An isoleucine on a strand of the target sat at the centre of this site, surrounded by aromatic side chains from an antibody Fv. The target was the ribosome-associated heat shock protein Hsp15 from Caulobacteraceae. All structures and binding outcomes here were computed predictions, and none came from an assay.

Target sequence: MSDLGLMATSASCRVDVWLWRARFVKTRSLAAALVERGAVRLTHQGRQVRLDKPSRCVHPGDSLVFSLNERITAVRIEALGERRGPPSEARALYSPLDVVDPG

Starting Fv: VH: QVQLVQSGAEVKKPGASVKVSCKASGYTSTLETYHWVRQAPGQGLEWMGYIFALLDKIKYAQNFQDRVTMTRDTSISTAYMELSRLRSDDTAVYYCARARVLGFQFSLDYWGQGTTVTVSS VL: DIVMSQSPSSLSASVGDRVTITCKSSQSVYYYLFGKNYLAWYQQKPGKSPKLLIYWADKRESGVPDRFSGSGSGTDFTLTISSLQPEDFATYYCQQYDKPPTFGQGTKLEIK

Co-folded model of the target and the binder:
Amino acid sequence: MSDLGLMATSASCRVDVWLWRARFVKTRSLAAALVERGAVRLTHQGRQVRLDKPSRCVHPGDSLVFSLNERITAVRIEALGERRGPPSEARALYSPLDVVDPG
Amino acid sequence: QVQLVQSGAEVKKPGASVKVSCKASGYTSTLETYHWVRQAPGQGLEWMGYIFALLDKIKYAQNFQDRVTMTRDTSISTAYMELSRLRSDDTAVYYCARARVLGFQFSLDYWGQGTTVTVSS
Amino acid sequence: DIVMSQSPSSLSASVGDRVTITCKSSQSVYYYLFGKNYLAWYQQKPGKSPKLLIYWADKRESGVPDRFSGSGSGTDFTLTISSLQPEDFATYYCQQYDKPPTFGQGTKLEIK
């Protein structure tokens, strides 16, 4: 039941494809390499994991933290997208993580 | 409320090293980076580097790259900055500061009280 | 490194005055993926740690009075204090955070 439920209802996208669609990385190969070298953290439903497989799926509501080209990037996934579109379309796929500091 | 409390003032001779600590208390998050910034007497702010434990990232300012070491002990919520081969022009107040990840780089929203390091013969 | 240049280096003004401090970066600090200018302003009072006033060039940090405002884009930025108060005696720093951070040299504001 759980496998069939996931296949039937889940909207998901490979993390390497999503990073490429969002224009954080120029090519899918570079996105896959970023994930394979352990440079990406995923938070899914409050649980944080270090990714090692570029095929790992992400969902809207997930968060990603990664470092690339001297930049640390922290975003919430807002949408999966259907293609690598222009920058304005890519920008709509994510929002910056809001760190609420109670201090 | 986040607080950053630094170790006390230090007096050192040229050629020595100094290690300044910065203990965080209150609410903290895995998305924080800890920066070190110094200020010589009557001078401006000079960024020295940061440490971001979540991604195991450390970045040093070019001017300090061969003399500075930044470390962190997460079990006691403490960051450290060690500066070696001290010179008289390293006399300064050394601040630790916290940055939230806002976008992709950092503004510094909380600062420690500063640690005065005096280097004299 | 991105060099940050502030102007003026110091100024004196009276309570109630409108004060403008400028900051110029040696290259653009606009990050196209977020559509933001990665520039912050800090206030530092004598003997105290710096305090964040403005980030993203024009966004006030929580608890900062609305007389403080930031503006500008790309390489040219301005901090404005619309009606100067006695507690605003301080040194002000701009900082870019698009690359490894760098600060302007500071602007010392004296109030009579």

Binder residues carry HC or LC for the heavy or light chain, numbered sequentially along each chain, and unprefixed residues belong to the target. At the start, CDR-H2 covered Arg41, Val65 and that central Ile72, CDR-H3 also reached Ile72, and CDR-L1 lay against Phe24, Arg71 and Tyr94. Each round mutated the parent sequence, meaning the best design so far.

Round 1 changed HC arginine 100 to lysine, LC tyrosine 31 to asparagine and LC aspartate 98 to glutamate. Predicted binding was about the same, so the parent sequence stayed. HC Lys100 let go of Val99, LC Asn31 only grazed Arg71, and LC Glu98 traded a salt bridge with Arg71 for a backbone hydrogen bond. The original contacts seemed replaceable, at least in this combination.

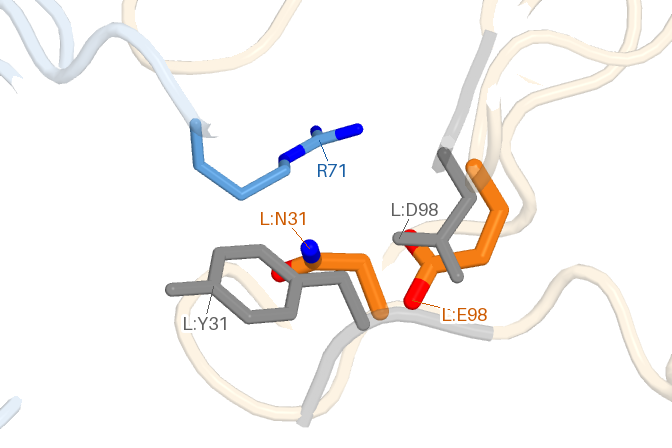
LC aspartate 98 to glutamate and tyrosine 31 to asparagine beside Arg71, with old side chains gray, new ones orange and target residues blue. The close-ups each come from a single predicted structure, whose polar contacts are dashed; the text goes by what most predictions agree on, which may be fewer bonds.

Round 2 changed LC leucine 33 to lysine, and computed binding went up. The leucine in CDR-L1 had rested on Phe24 and made a backbone hydrogen bond to Tyr94. The lysine lay against both rings and hydrogen-bonded to the Arg23 backbone. Its long hydrocarbon stem probably did the leucine's job while its amine reached a polar partner. Elsewhere, HC Gly103 gained a backbone-to-backbone hydrogen bond with Leu97, and LC Tyr32 lost its bond to Arg91. The mutation was carried forward.

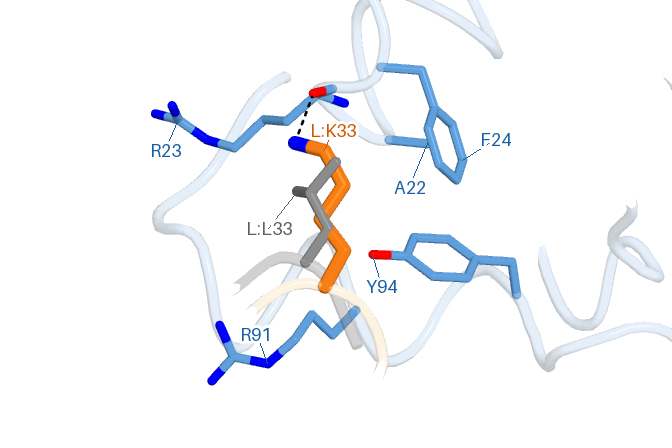
LC leucine 33 to lysine among Arg23, Phe24, Arg91 and Tyr94.

Round 3, HC leucine 102 to asparagine, left predicted binding essentially unchanged and was not kept. Both side chains rested against the target's Asp98, suggesting that this CDR-H3 contact did not require a hydrophobic residue.

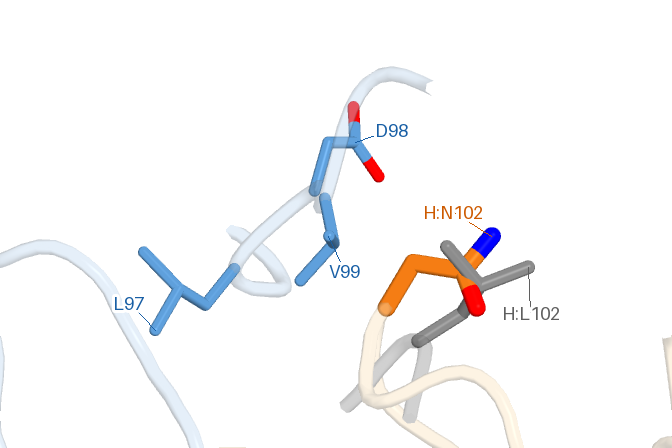
HC leucine 102 to asparagine near the target's Leu97, Asp98 and Val99.

In round 4, HC threonine 33 to leucine made no real difference to computed binding and was dropped. The threonine in CDR-H1 had only brushed Ile72, whereas leucine settled against it. With Ile72 already well covered, more packing may have had little to add.

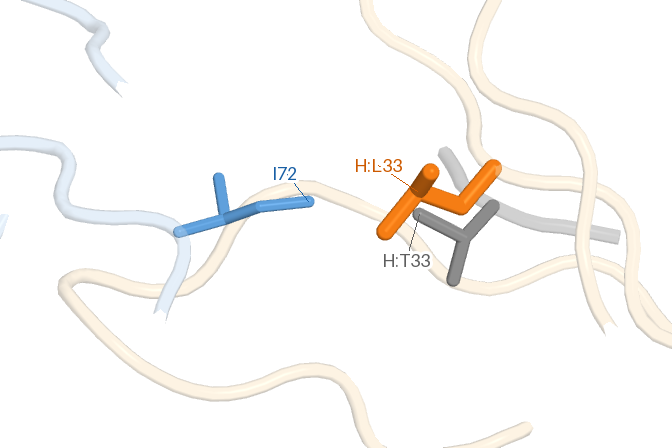
HC threonine 33 to leucine beside Ile72.

Round 5 changed HC phenylalanine 104 to tyrosine. Predicted binding held level, and the parent sequence stood. The phenylalanine in CDR-H3 had lain across Arg71, Ile72 and Thr73, while the tyrosine found no stable contact. That packing apparently mattered less than its central position suggested.

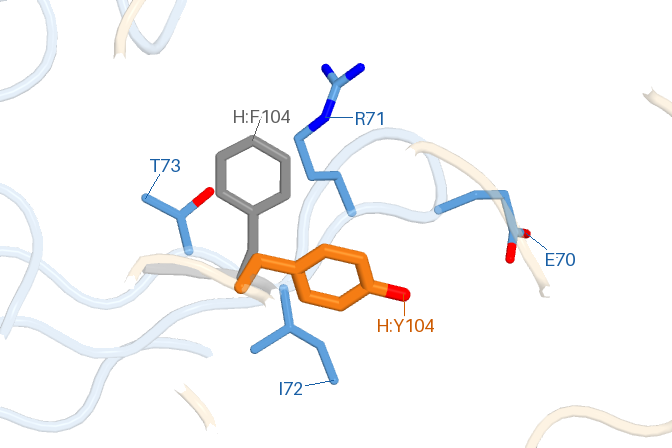
HC phenylalanine 104 to tyrosine near Arg71, Ile72 and Thr73.

Round 6 combined HC leucine 55 to aspartate, HC glycine 103 to tyrosine and HC phenylalanine 104 to tyrosine. The result was expected to be a weaker binder and was discarded. HC Leu55 had covered Arg41, Val65, Phe66 and Ser67, but aspartate merely skimmed Arg50. Neither tyrosine held the target, and the Leu97 backbone bond vanished. Neighbouring CDR-H2 contacts went too, despite new ones at Gln48 and Thr73. Since HC Tyr104 alone had been neutral, the likelier causes were charge on a largely nonpolar patch or bulk in place of glycine.

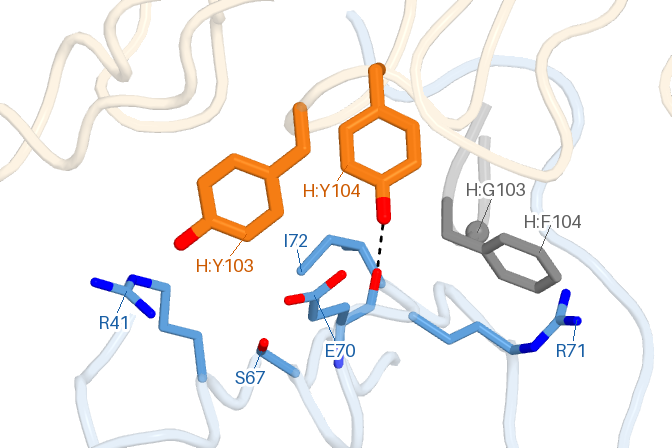
HC glycine 103 to tyrosine and phenylalanine 104 to tyrosine, with Arg41, Ser67, Arg71 and Ile72, and the old binder laid onto the new pose.

Round 7 tried HC phenylalanine 104 to leucine. Computed binding hardly moved, so phenylalanine stayed. Leucine touched Ala74 instead of the stretch from Arg71 to Thr73, and HC Gly103 lost its bond to Leu97. That bond therefore did not look indispensable either.

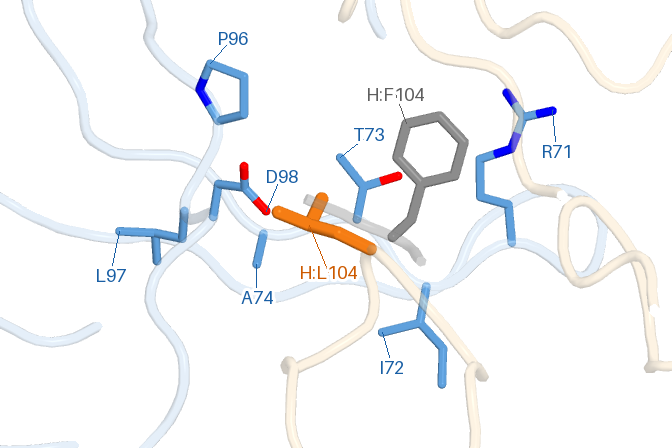
HC phenylalanine 104 to leucine with Ile72, Thr73, Ala74 and Leu97.

In round 8, LC tyrosine 32 to aspartate gave similar predicted binding and was not adopted. An acid near Arg91 could in principle form a salt bridge, but the aspartate, like the tyrosine, made only glancing contact.

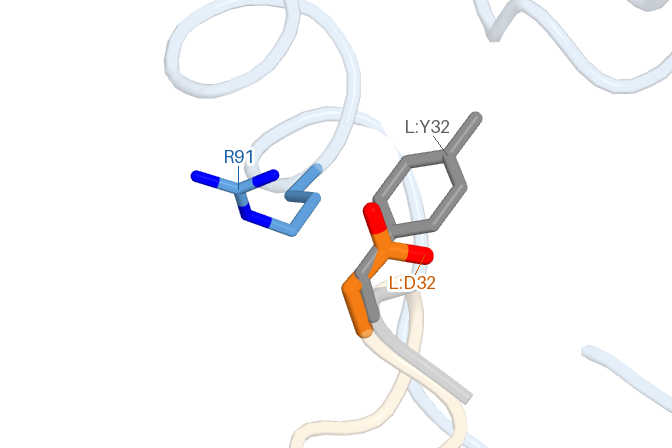
LC tyrosine 32 to aspartate near Arg91.

Round 9 changed HC aspartate 56 to glycine, LC tyrosine 31 to glutamine and LC tyrosine 32 to methionine. Computed binding went down, and the set was dropped. Glycine removed CDR-H2 salt bridges with Arg41 and Arg50, and HC Leu55 came off Val65. Glutamine gave up most of the tyrosine's packing against Arg71, while methionine remained marginal at Arg91. Both LC positions had tolerated other substitutions, which pointed toward the glycine without isolating it.

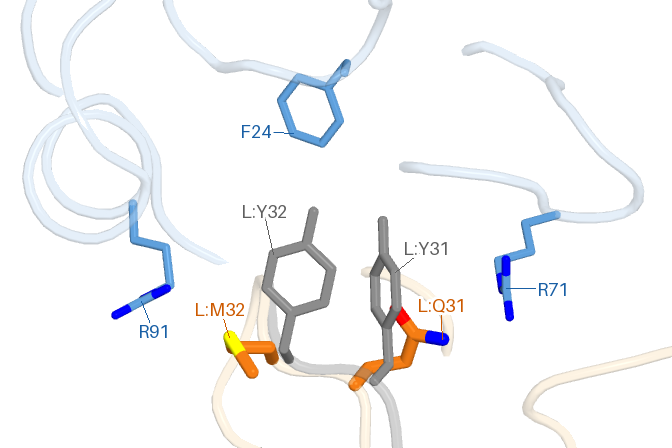
LC tyrosine 31 to glutamine and tyrosine 32 to methionine, with Phe24, Arg71 and Arg91.

Round 10 brought HC tyrosine 27 to leucine, HC phenylalanine 52 to arginine and LC lysine 99 to serine. Together they were predicted to weaken binding and were rejected. HC Arg52 kept Ile72 but lost Val65, the pose shifted, and HC Leu54 and HC Leu55 lost contacts with Arg41. HC Leu27 dropped a faint touch on Val100 and Asp101. Serine removed a positive charge near Arg71, but any benefit was outweighed, plausibly by putting arginine on a hydrophobic patch.

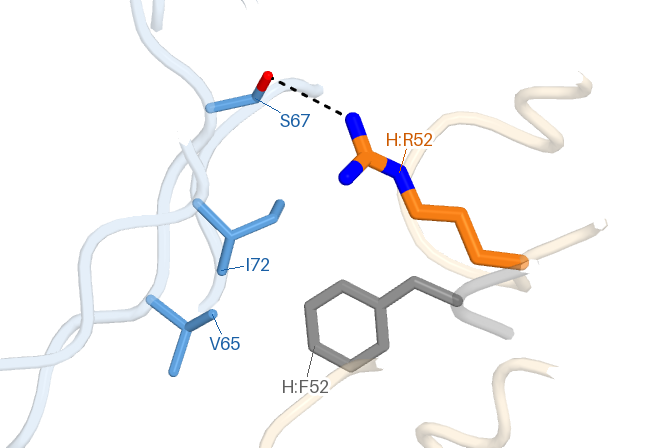
HC phenylalanine 52 to arginine beside Val65, Ser67 and Ile72.

Round 11 changed HC leucine 31 to methionine, HC tyrosine 50 to alanine and LC lysine 33 to glutamate. Predicted binding was far weaker, and none was kept. Glutamate made a backbone bond to Tyr94 but lost the lysine's Arg23 bond and aromatic packing. Alanine could not reach Ile72, and methionine moved from the fringe of Val65 and Leu97 to Gln48. Other heavy-chain contacts with Arg41, Val65 and Leu97 also lapsed. A carboxylate cannot donate a hydrogen bond to a backbone carbonyl, so the charge reversal was a reasonable suspect, though the missing tyrosine ring may have shared the blame.

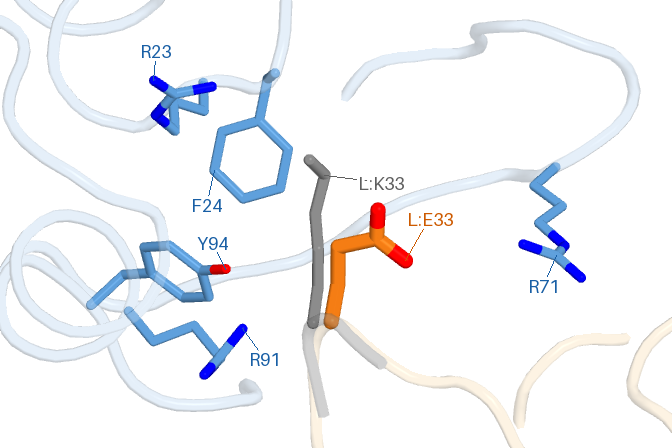
LC lysine 33 to glutamate with Arg23, Phe24 and Tyr94.

Round 12 combined HC valine 101 to alanine, HC phenylalanine 104 to tyrosine and LC lysine 99 to threonine. Computed binding was comparable, leaving the parent sequence in place. Alanine, like valine, only brushed Ala74 and Leu97, and this time the tyrosine stayed against Ile72 and Thr73. Threonine grazed Glu70 and removed the like charge near Arg71, with no evident net benefit.

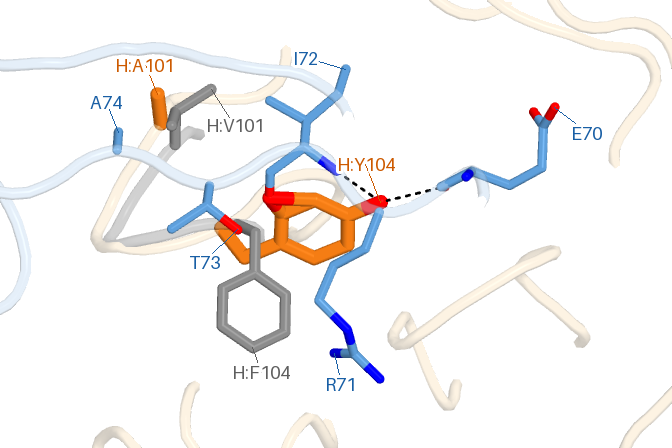
HC phenylalanine 104 to tyrosine and valine 101 to alanine near Ile72, Thr73 and Ala74.

In round 13, HC leucine 31 to phenylalanine, HC phenylalanine 52 to tyrosine and HC glycine 103 to lysine sent computed binding down and were discarded. HC Tyr52 preserved the packing on Val65 and Ile72, and HC Phe31 remained peripheral, now near Thr43 and Gln48. Lysine replaced the Leu97 backbone bond with loose contacts from Leu97 to Val100. Losing that bond had been tolerated in round 7, so glycine's small size or flexibility may have mattered more.

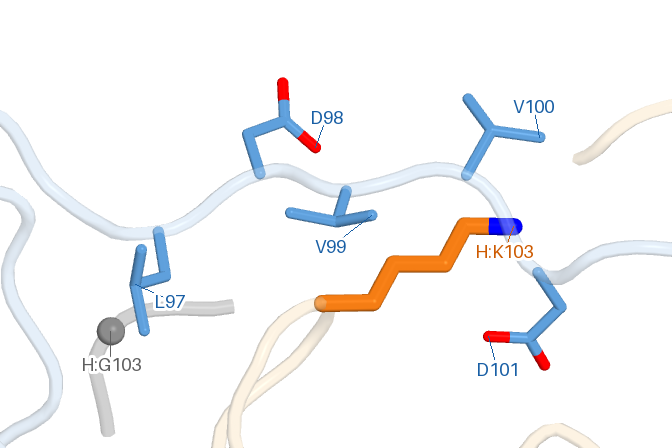
HC glycine 103 to lysine along Leu97 to Asp101, with the old binder laid onto the new pose.

Round 14 changed HC glutamate 32 to tyrosine, HC lysine 57 to isoleucine and LC tyrosine 97 to aspartate. This design was expected to be a stronger binder and became the parent sequence. The glutamate in CDR-H1 had lacked a partner, whereas tyrosine hydrogen-bonded to Asp101. In CDR-H2, the lysine's contact with Ser67 gave way to isoleucine against Ile72. LC position 97 engaged the target in neither form. LC Trp56 also gained Pro96, while HC Asp56 lost its Arg41 salt bridge and HC Phe106 left Ile72. Replacing an acid near an acidic loop and matching nonpolar surfaces both made chemical sense, but no single mutation could be credited.

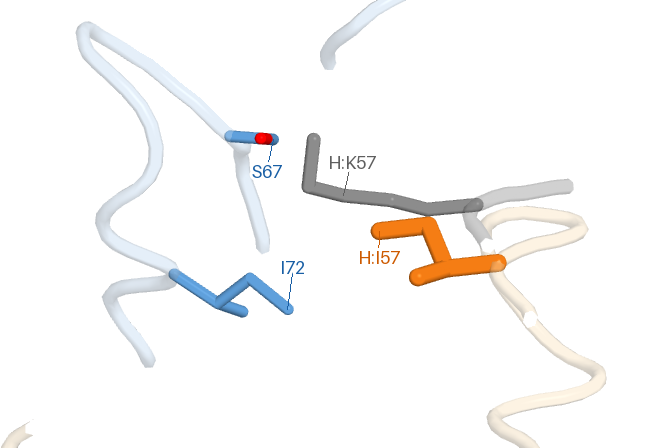
HC lysine 57 to isoleucine beside Ser67 and Ile72.

Round 15 tried HC tyrosine 27 to asparagine, HC leucine 54 to glutamine and LC phenylalanine 34 to tryptophan. Predicted binding was weaker, so they were dropped. Asparagine lost Pro102, and glutamine kept the backbone bond to Arg41 but not the packing on Arg41 and Val65. Tryptophan retained Val75, Tyr94 and Pro96 and added Ser95, yet LC Trp56 left Pro96 and HC Ile57 left Ile72. Renewed salt bridges from HC Asp56 and the return of HC Phe106 to Ile72 apparently did not compensate.

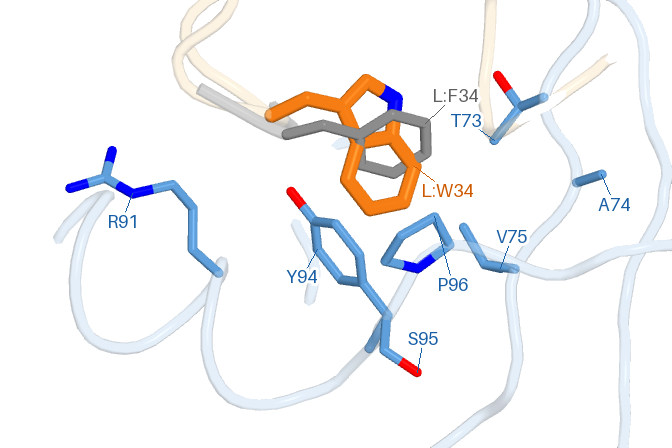
LC phenylalanine 34 to tryptophan with Val75, Tyr94, Ser95 and Pro96.

Round 16 changed HC alanine 53 to serine, HC leucine 102 to asparagine and HC serine 107 to leucine. Computed binding fell, and the parent sequence stayed. Asparagine added a hydrogen bond to the target's Asp98, and the other positions had no lasting target contact before or after. HC Ile57 and LC Trp56 lost their packing, hinting at altered loop shapes, but the mutated residues' own contacts did not explain the result.

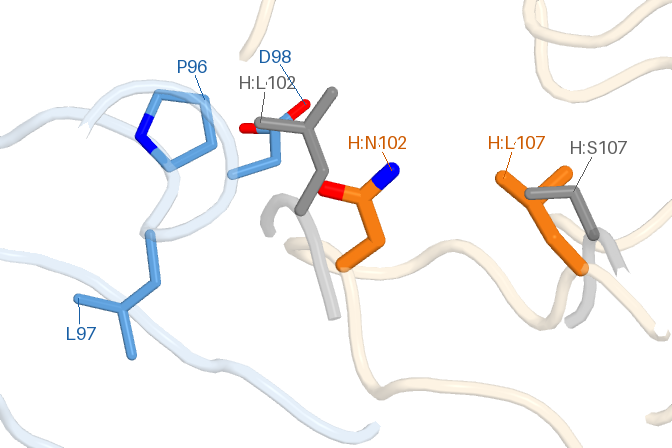
HC leucine 102 to asparagine and serine 107 to leucine, with the target's Pro96, Leu97 and Asp98.

Round 17, HC glutamine 105 to glycine, was predicted to weaken binding and was not kept. The glutamine had not held the target, and glycine scarcely reached Ile72. Around it, HC Arg100 and HC Val101 gained contacts, while HC Phe104 left Ile72 and LC Lys33 lost a backbone bond it had regained with Tyr94. The glutamine may have supported the shape of CDR-H3, which glycine would loosen.

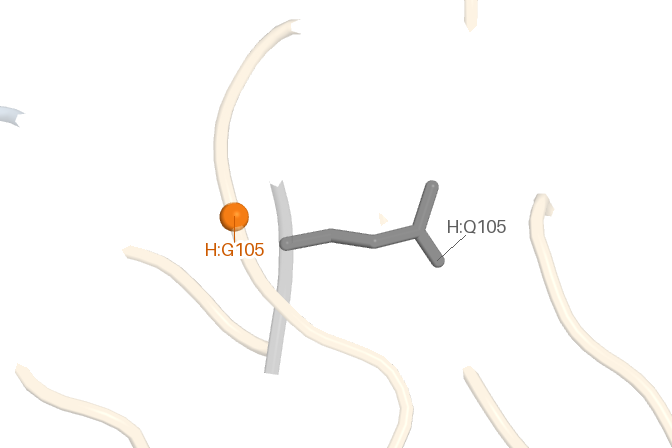
HC glutamine 105 to glycine, with no target residue close enough to be drawn.

Round 18 combined HC valine 101 to methionine, HC leucine 102 to phenylalanine and HC phenylalanine 104 to leucine. Computed binding went down, and the set was rejected. Methionine contacted Val65 instead of Val99, phenylalanine stayed on the target's Asp98, and leucine lost Ile72 and Thr73. New hydrogen bonds from HC Thr28 to Asp101 did not offset this. HC Leu104 had been neutral in an earlier parent sequence, so the added bulk nearby, or the combination, may have been responsible.

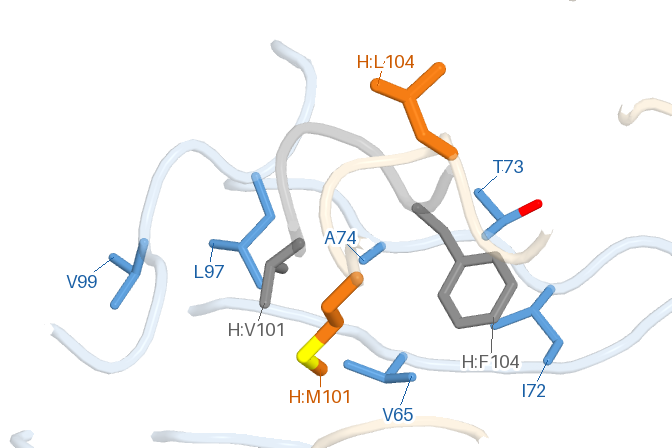
HC valine 101 to methionine and phenylalanine 104 to leucine, with Val65, Ile72, Thr73 and Val99.

The best design overall came from round 14 and carried LC Lys33, HC Tyr32, HC Ile57 and LC Asp97. It was expected to be a far stronger binder than the start, and its interface was modelled with confidence.

Final Fv: VH: QVQLVQSGAEVKKPGASVKVSCKASGYTSTLYTYHWVRQAPGQGLEWMGYIFALLDIIKYAQNFQDRVTMTRDTSISTAYMELSRLRSDDTAVYYCARARVLGFQFSLDYWGQGTTVTVSS VL: DIVMSQSPSSLSASVGDRVTITCKSSQSVYYYKFGKNYLAWYQQKPGKSPKLLIYWADKRESGVPDRFSGSGSGTDFTLTISSLQPEDFATYYCQQDDKPPTFGQGTKLEIK

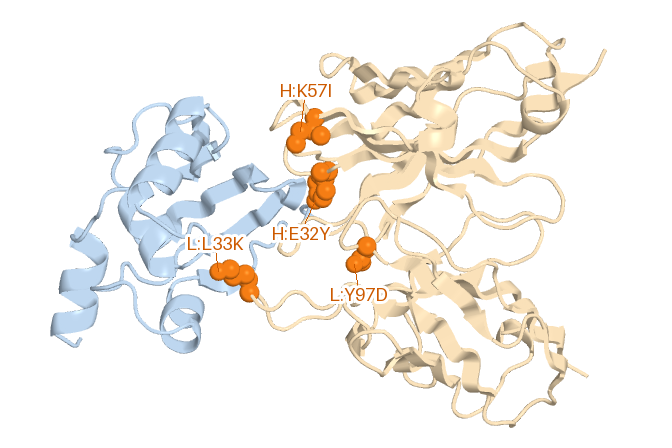
The whole final complex, with the target pale blue, the binder pale orange and side chains that differ from the start as orange spheres.

The predictions favored a nonpolar CDR-H2 face over Val65, Ile72 and the neighbouring Arg41, built from an aromatic at HC 52 and aliphatic residues at HC 54, 55 and 57. In CDR-L1 they favored lysine at LC 33, packing on Phe24 and Tyr94 while bonding to the Arg23 backbone, the only gain traced to a single mutation. Beside it, LC Phe34 covered Val75, Tyr94 and Pro96. The target's acidic loop was met by HC Tyr32 donating a hydrogen bond and HC Arg98 forming a salt bridge to Asp101, with HC Gly103 against the Leu97 backbone.

HC 102, HC 104 and LC 32 tolerated the single substitutions tried, whereas the predictions disfavored glycine at HC 105. With less certainty, because the mutations came in groups, they also disfavored charged or polar residues at HC 52, 54 and 55 in place of the ring or leucines, bulk at HC 103, truncation of HC Tyr50 and an acid at LC 33.